Residue replacements in a minibinder for an Aphanomyces astaci BTB protein

The target is a BTB domain-containing protein from Aphanomyces astaci.

Target sequence: MTNSLECANHVATAIRTAFDQLNADLHGLEPKVAAAIDTAFSHIHAEADALEKKMIAWAEFEARIQQNVDRHPNLVTLNVGGTTFQTSKDTLLRGEGTYFHALLGSGRWKPDGDAYFLDLDPLLFRRVLIFLRTGKLMSLGQSRATSFRRYWSI

Starting binder sequence: GKEEREKEQIKVLEEFERKFDELIKDVESMEELAEIAEEMQKYGNSKIKELPFESPEEKVFFKIFVLGISSEELAKGLNILIEKALRR

Folding the sequences together gives this model.
């Protein structure tokens, strides 16, 4: 996450430096000629400014998501429909763990020192957990993985 | 002549855009996008050194188009990253 923001800042700085140098080159030209091409320069500069803002905002969002995920303990306890499961944070965040990545990254779902409660069928969840641990579905069918993604994706 | 010089300049801009497009189409991270930006900056600078320019004005005008293409392509790449992230 800090790496993503760092990369975004690097690109933004490179673009701004290029535009600053080009602006200096432009103003070193004959005034009549500089005026003739200034509209094109200003247009492209405005587009680059918009890109910079969007790129930084996105990278900051990603960094915030990662910070929220990192604050959670490595051992996560879940209460799924009254059944307790314990698993690692890494297991929940592997591959098909988009729902848990969003949940842990939101900053809004705190474990309160206790189990996270999920109002779901524990039998279905046990199969999801086996898949996250092994990369293999012990499934009633591949359509269940698709349904899981649909229900639990943000 | 002027026409041959302009044709070469246009050809380089088209190749620059095509190469940039090819690199960003499968971009998967901000780190990769930054690497592509760095690679294309080096590529563009190399081509500018090779090209014939009759005046500083001609060179500045050409650089404006190179930077404009770069900004547009980087915006496309960023949109690809965002769309991939939203589909997860």
């Amino acid at each position: 996450m800090t790496n993503s923001l760092e990369c975004a800042n690097h690109v933004a700085t490179a673009i701004r430096t290029a535009f600053d140098q080009l602006n200096a080159d432009l103003h070193g030209l004959e005034p009549k000629v500089a005026a003739a091409i200034d509209t094109a320069f200003s247009h492209i500069h405005a587009e680059a400014d918009a890109l910079e803002k969007k790129m930084i905002a996105w990278a900051e969002f990603e960094a915030r998501i990662q910070q929220n995920v990192d604050r959670h303990p490595n051992l996560v306890t879940l209460n799924v429909g009254g059944t307790t499961f314990q698993t690692s944070k890494d297991t929940l965040l592997r591959g098909e763990g988009t729902y848990f990545h969003a949940l842990l990254g939101s900053g809004r779902w705190k474990p309160d020192g206790d189990a996270y409660f999920l109002d779901l069928d524990p039998l279905l969840f046990r199969r999801v957990l086996i898949f996250l641990r092994t990369g293999k579905l012990m499934s009633l069918g591949q359509s269940r993985a698709t349904s899981f993604r649909r229900y639990w994706s943000i | 002549g002027k026409e041959e010089r302009e044709k070469e300049q246009i050809k380089v801009l088209e190749e620059f855009e095509r190469k940039f497009d090819e690199l960003i189409k499968d971009v998967e991270s901000m780190e990769e996008l930054a690497e592509i930006a760095e690679e294309m900056q080096k590529y563009g600078n190399s081509k500018i050194k090779e090209l014939p320019f009759e005046s500083p004005e001609e060179k500045v005008f050409f650089k404006i188009f190179v930077l404009g293409i770069s900004s547009e392509e980087l915006a496309k790449g960023l949109n690809i990253l965002i769309e991939k992230a939203l589909r997860r």

All structures and binding changes described here are computed predictions, not laboratory measurements.

The first design changes Glu57 to Asp, Ser71 to Asp and Ala75 to Gln in the binder's third helix. Glu57 lies against target Leu29 and Val33, Ser71 meets target Ala48, and Ala75 grazes target Leu51. Is this a better binder than the incumbent, the best design so far? No, it is predicted to be far poorer, and cannot be placed reliably on the target. Polar groups facing a greasy surface may be responsible, but no single replacement can be blamed.

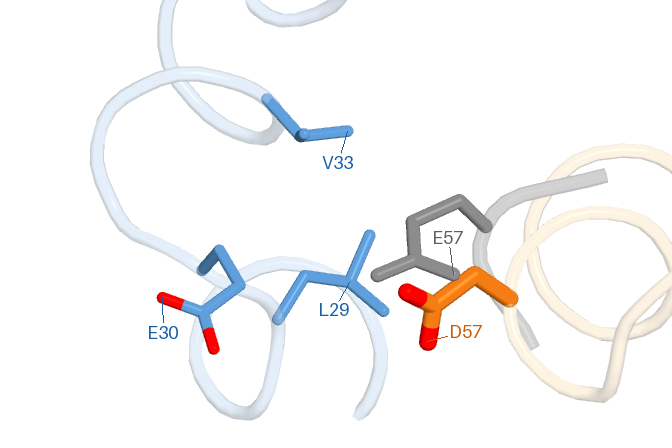
Binder Glu57 to Asp, overlaid on the earlier pose, with the old side chain gray, the new one orange and target Leu29, Glu30 and Val33 blue. The close-ups each come from a single predicted structure, whose polar contacts are dashed; some don't hold up in repeat predictions, and the text doesn't count them.

Binder Leu67, midway along the third helix, contacts target Ala18 and Phe19. What does Leu67 to Met do to binding? It has essentially no predicted effect, so leucine stays. Methionine keeps the same partners, as might be expected of a similarly sized hydrophobic residue.

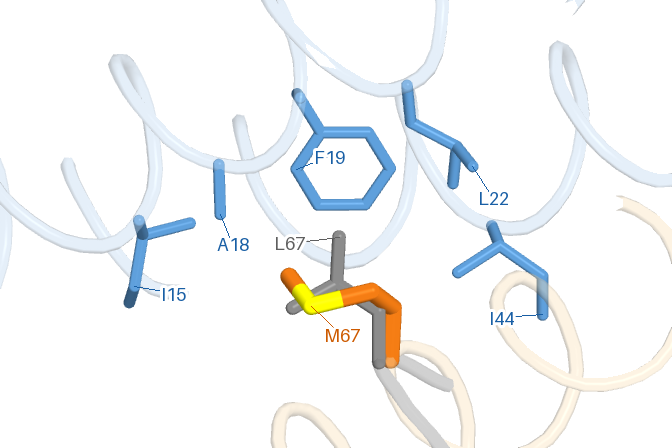
Binder Leu67 to Met, with target Ile15, Ala18, Phe19, Leu22 and Ile44.

Binder Glu72, in the same helix, has no consistent target partner. Does Glu72 to Arg improve complementarity? Yes, predicted binding improves, and this becomes the incumbent. Arginine hydrogen-bonds to target His43 and forms a salt bridge with target Glu47. Exchanging a negative charge for a positive one near that glutamate probably explains the gain.

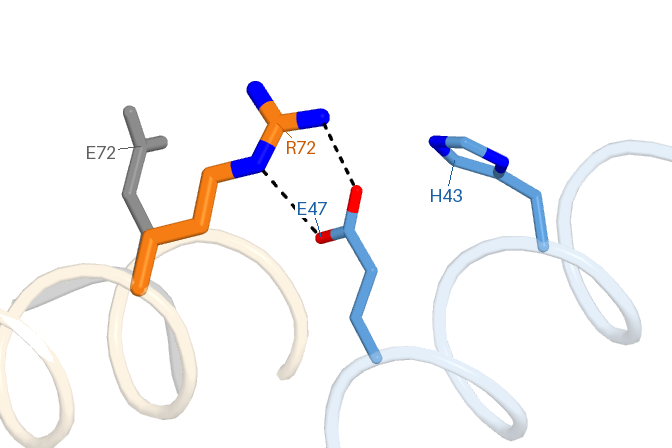
Binder Glu72 to Arg, with target His43 and Glu47.

Next come Pro56 to His, Leu67 to Phe and Leu78 to Phe, all in the third helix. Pro56 brushes target Leu29, Leu67 meets target Ala18 and Phe19, and Leu78 rests against target Lys54, Met55 and Trp58. Does binding survive intact? No, it is predicted to weaken sharply. Both phenylalanines reach additional target residues, but binder Ile64 loses target Leu22 and Ile44. The rings may crowd the helices, though their effects cannot be separated from the histidine's.

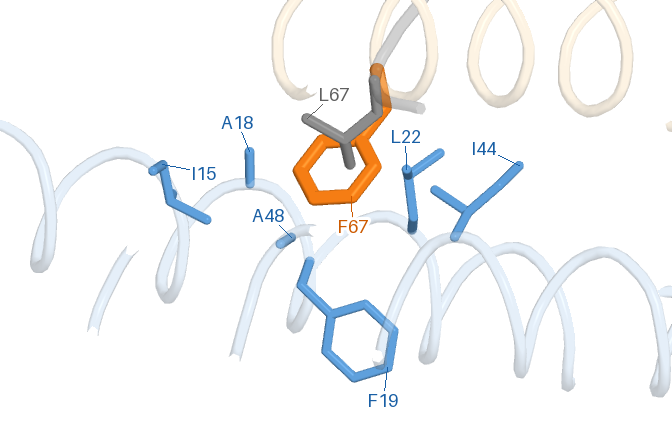
Binder Leu67 to Phe, with target Ile15, Ala18, Phe19, Leu22, Ile44 and Ala48.

Another design combines Ile10 to Gln, Phe61 to Ile and Leu78 to Asn. Ile10, in the binder's first helix, has no regular target contact, Phe61 touches target Ile37, and Leu78 sits by target Lys54, Met55 and Trp58. Does this weaken the interaction? Yes, greatly, in the prediction. Ile61 still reaches Ile37, but Asn78 keeps only Met55. A polar amide in that hydrophobic patch is one suspect; losing Ile10 might also unsettle the binder's fold.

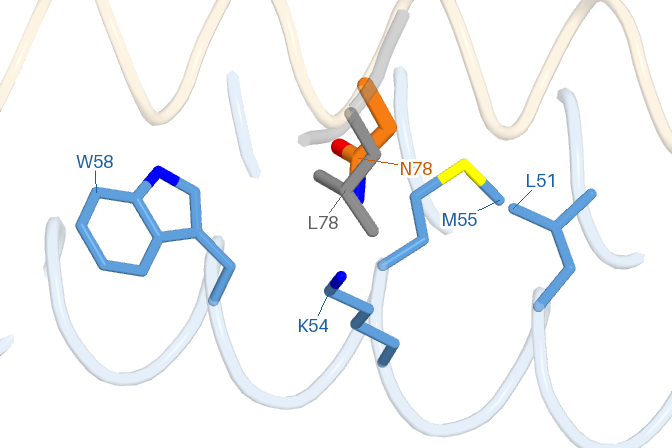
Binder Leu78 to Asn, with target Leu51, Lys54, Met55 and Trp58.

Gln41, in the binder's second helix, only skims target Ala14. Does Gln41 to Leu make a better binder than the incumbent? Yes, it is predicted to be better, and it is carried forward. Leucine settles against Ala14, probably because a nonpolar side chain covers that methyl group more favorably than an amide does. Binder Leu81 also gains target Trp58, while Leu78 loses it.

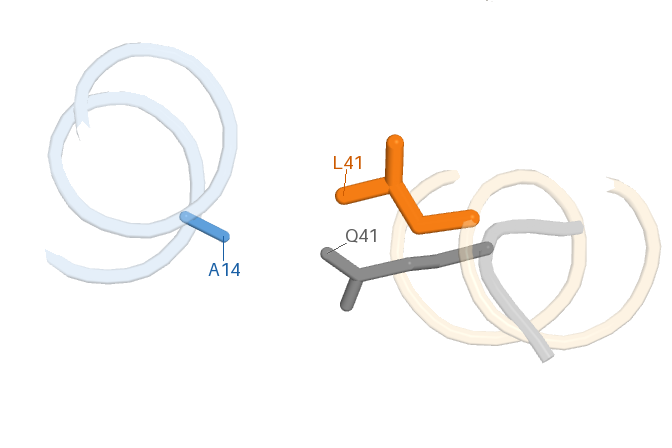
Binder Gln41 to Leu, with target Ala14.

Now take Val60 to Ile, Arg72 to Asn and Leu74 to Ser in the third helix. Val60 contacts target Asp25, Leu29 and Ile37, Leu74 contacts target Leu51, and Arg72 no longer has a stable partner in the incumbent's model. What happens to binding? It is predicted to suffer badly. Ile60 trades Ile37 for target Leu22, Asn72 finds no partner, and Ser74 hardly reaches Leu51. Lost hydrophobic bulk at 74 could contribute, though this design cannot establish that.

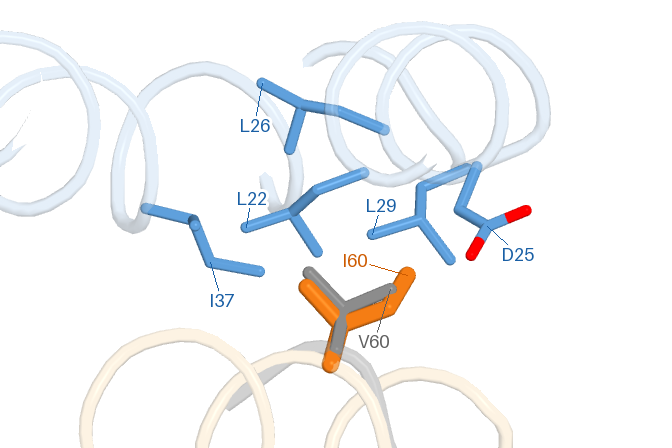
Binder Val60 to Ile, with target Leu22, Asp25, Leu26, Leu29 and Ile37.

Binder Ile82, late in the third helix, leans on target Trp58. Does Ile82 to Leu improve complementarity? No, modelled binding becomes much worse. Leucine still touches Trp58, while binder Met30 loses target Met55. The contacts scarcely explain so large a drop; perhaps isoleucine's branching near the backbone fits this site better.

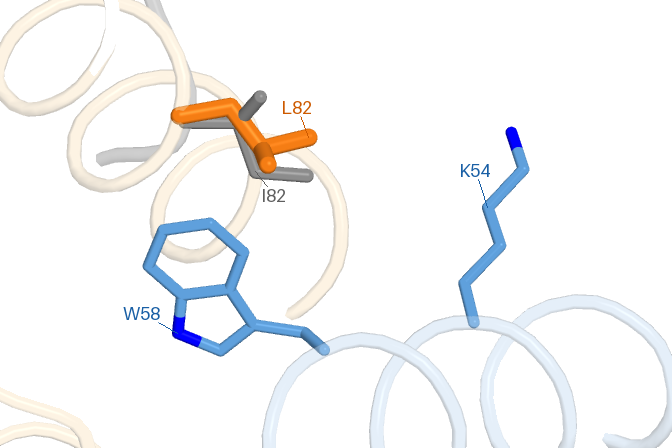
Binder Ile82 to Leu, with target Lys54 and Trp58.

Binder Leu74 lies against target Leu51. Does binding survive Leu74 to Ser on its own? No, predicted binding falls steeply. Serine still meets Leu51, but binder Met30, Ala37 and Ile64 lose target Met55, Val11 and Phe41, respectively. The small polar residue probably leaves a hydrophobic space unfilled, which could also account for the earlier loss with Ser74.

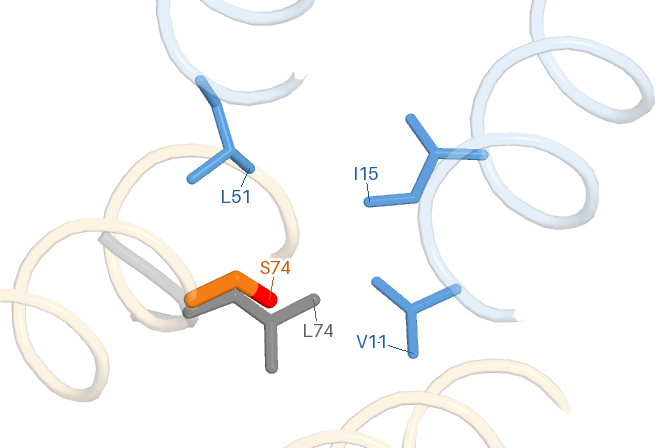
Binder Leu74 to Ser, with target Val11, Ile15 and Leu51.

Consider Met30 to Phe, Arg72 to Gln and Leu81 to Pro. Met30, in the binder's second helix, nestles among target Ser4, Cys7, Ala8 and Met55. Arg72 lacks a lasting partner, and Leu81 touches target Trp58. Is the interaction weakened? Yes, severely according to the prediction, which yields no trustworthy bound arrangement. Proline could disrupt the third helix and phenylalanine could crowd its site, but neither is tested alone here.

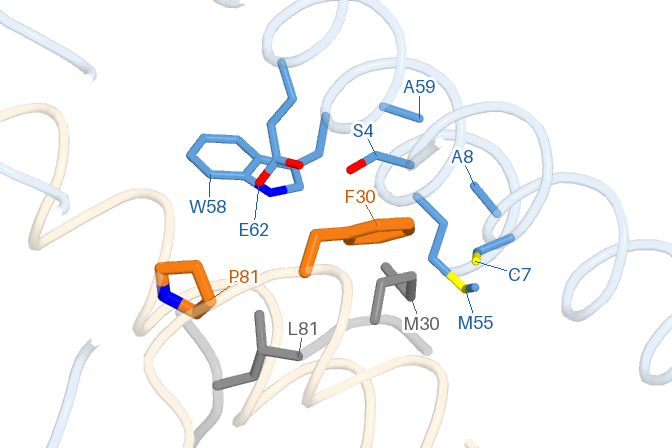
Binder Met30 to Phe and Leu81 to Pro, with target Ser4, Cys7, Ala8, Met55, Trp58, Ala59 and Glu62.

What about Met30 to Phe alone, at that site formed by target Ser4, Cys7, Ala8 and Met55: is it a better binder than the incumbent? No, it is expected to be far poorer. The ring gives up Cys7 and Met55 and reaches target Trp58, which binder Leu81 loses. Flexible methionine seems to fit where a rigid ring cannot, so this replacement is damaging even without the proline.

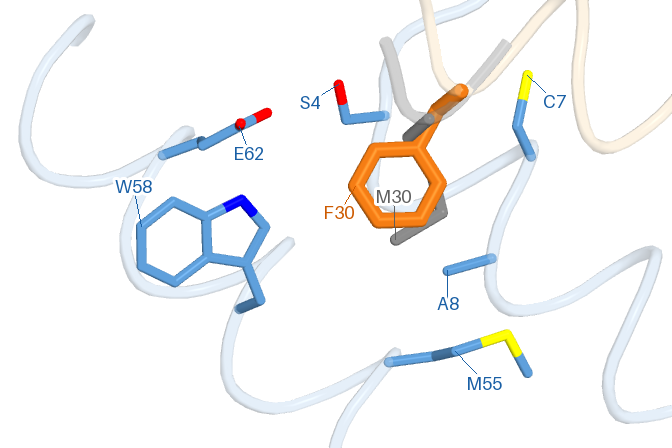
Binder Met30 to Phe, with target Ser4, Cys7, Ala8, Met55, Trp58 and Glu62.

Binder Glu57, early in the third helix, touches target Leu29 and Val33. How does Glu57 to Val affect binding? The prediction is about the same, and the incumbent stands. Valine keeps both partners, suggesting that the contact relies on the side chain's carbon atoms and does not need its charge.

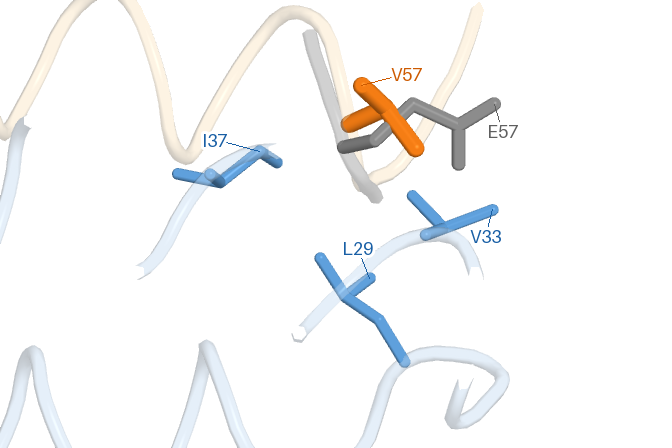
Binder Glu57 to Val, with target Leu29, Val33 and Ile37.

Binder Leu67 now meets target Ala18, Phe19 and Leu22. Does Leu67 to Trp improve complementarity? No, computed binding worsens. Tryptophan retains Ala18 and Phe19 but loses Leu22, and binder Ile64 and Leu74 lose target Ile44 and Leu51, respectively. Given the neutral methionine and the loss in the design containing Phe67, this site appears to suit medium, nonaromatic side chains.

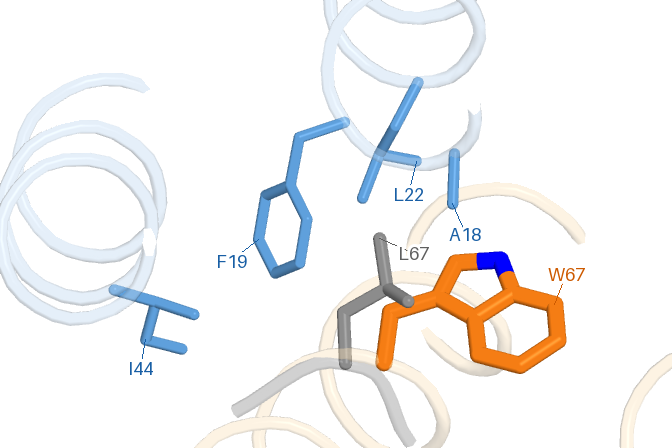
Binder Leu67 to Trp, with target Ala18, Phe19, Leu22 and Ile44.

The next design makes Ile64 to Val, Ser71 to Val and Asn79 to Asp along the third helix. Ile64 contacts target Leu22, Phe41 and Ile44, Ser71 meets target Ala48, and Asn79 hydrogen-bonds to target Lys54. Does binding survive intact? Yes, and it is predicted to improve, so the incumbent takes all three. Val64 keeps only Leu22, Val71 reaches target Phe19 and Glu47 as well as Ala48, and Asp79 forms a salt bridge with Lys54. Added nonpolar contact at 71 and charge pairing at 79 are plausible reasons, but the credit belongs to the set.

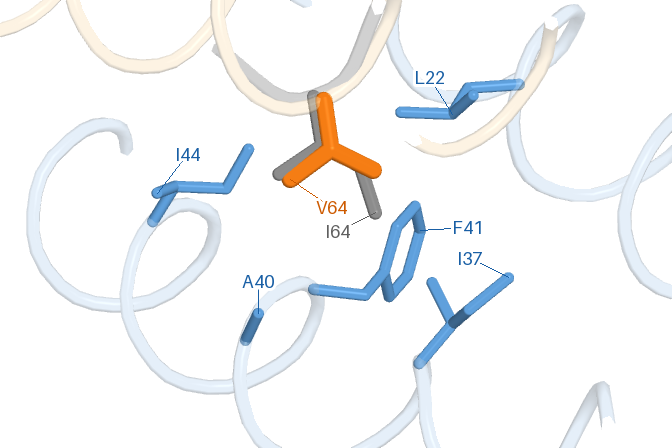
Binder Ile64 to Val, with target Leu22, Ile37, Ala40, Phe41 and Ile44.

Suppose the binder receives Glu57 to Leu, Leu78 to Ala and Ile82 to Met. The old residues touch, in turn, target Leu29 and Val33; Leu51, Lys54 and Met55; and Trp58. Does this weaken the interaction? Yes, the predicted loss is large. Leu57 retains only Val33, Ala78 has just a glancing hold on its partners, and Met82 adds Lys54. A gap at 78 may matter, although the other replacements could contribute too.

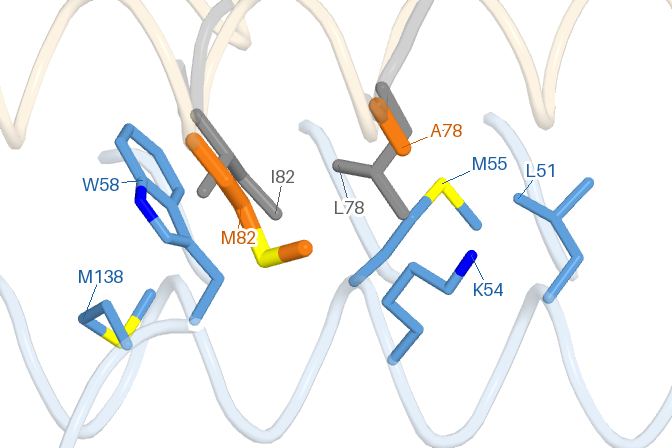
Binder Leu78 to Ala and Ile82 to Met, with the old binder overlaid on the new pose and target Leu51, Lys54, Met55, Trp58 and Met138 drawn.

Take Ala34 to Leu, Ala37 to Ile and Val60 to Leu. The alanines, in the binder's second helix, face target Cys7 and Val11, respectively, while Val60 meets target Asp25, Leu29 and Ile37. Is this a better binder than the incumbent? No, it is predicted to be much poorer. Leu34 and Leu60 touch more of the target, but binder Val64, Leu67 and Val71 lose target Leu22, Ile44 and Phe19, respectively. The combined bulk may prevent the helices from seating closely.

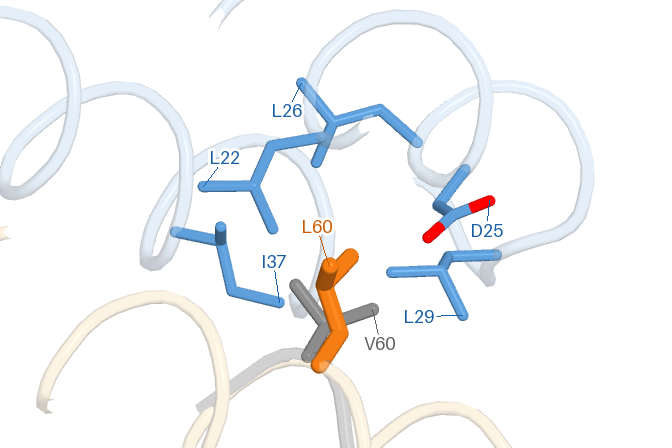
Binder Val60 to Leu, with target Leu22, Asp25, Leu26, Leu29 and Ile37.

The best design overall carries Gln41 to Leu, Ile64 to Val, Ser71 to Val, Glu72 to Arg and Asn79 to Asp. It is predicted to bind far better than the starting design, with a confidently modelled interface.

Final binder sequence: GKEEREKEQIKVLEEFERKFDELIKDVESMEELAEIAEEMLKYGNSKIKELPFESPEEKVFFKVFVLGISVRELAKGLDILIEKALRR

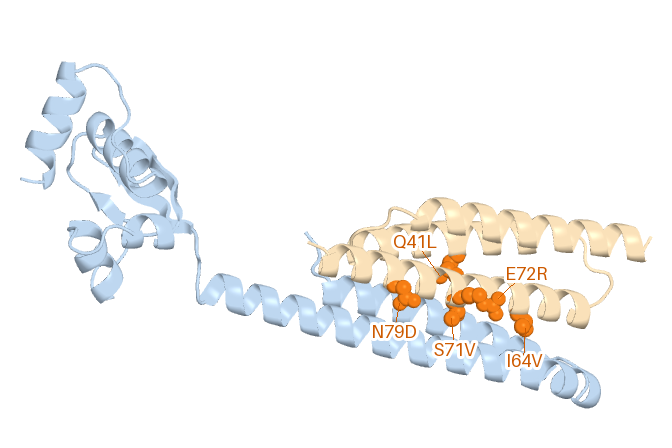
The final complex, with the target pale blue, the binder pale orange and side chains that differ from the start as orange spheres.

The predictions favor a closely fitted hydrophobic face on the binder's second and third helices. Single replacements argue most clearly for flexible Met30 by target Cys7 and Met55, Leu41 by target Ala14, leucine or methionine at 67 by target Phe19, Leu74 near target Ile15 and Leu51, and Ile82 against target Trp58. Combined replacements give less certain support to small residues at 34 and 37, valines at 60, 64 and 71, and Leu78, whose every substitution came in a design with a large predicted loss.

Among charged positions, the predictions favor arginine at binder 72 near target Glu47, although that salt bridge does not persist in later models. The best design also pairs binder Asp79 with target Lys54 and binder Lys63 with target Asp25, while binder position 57 accepts glutamate or valine. The predictions disfavor aromatic rings at binder 30 and 67, a small polar residue at 74, and even leucine at 82. Touching more of the target is not enough, since extra bulk repeatedly comes with lost contacts elsewhere.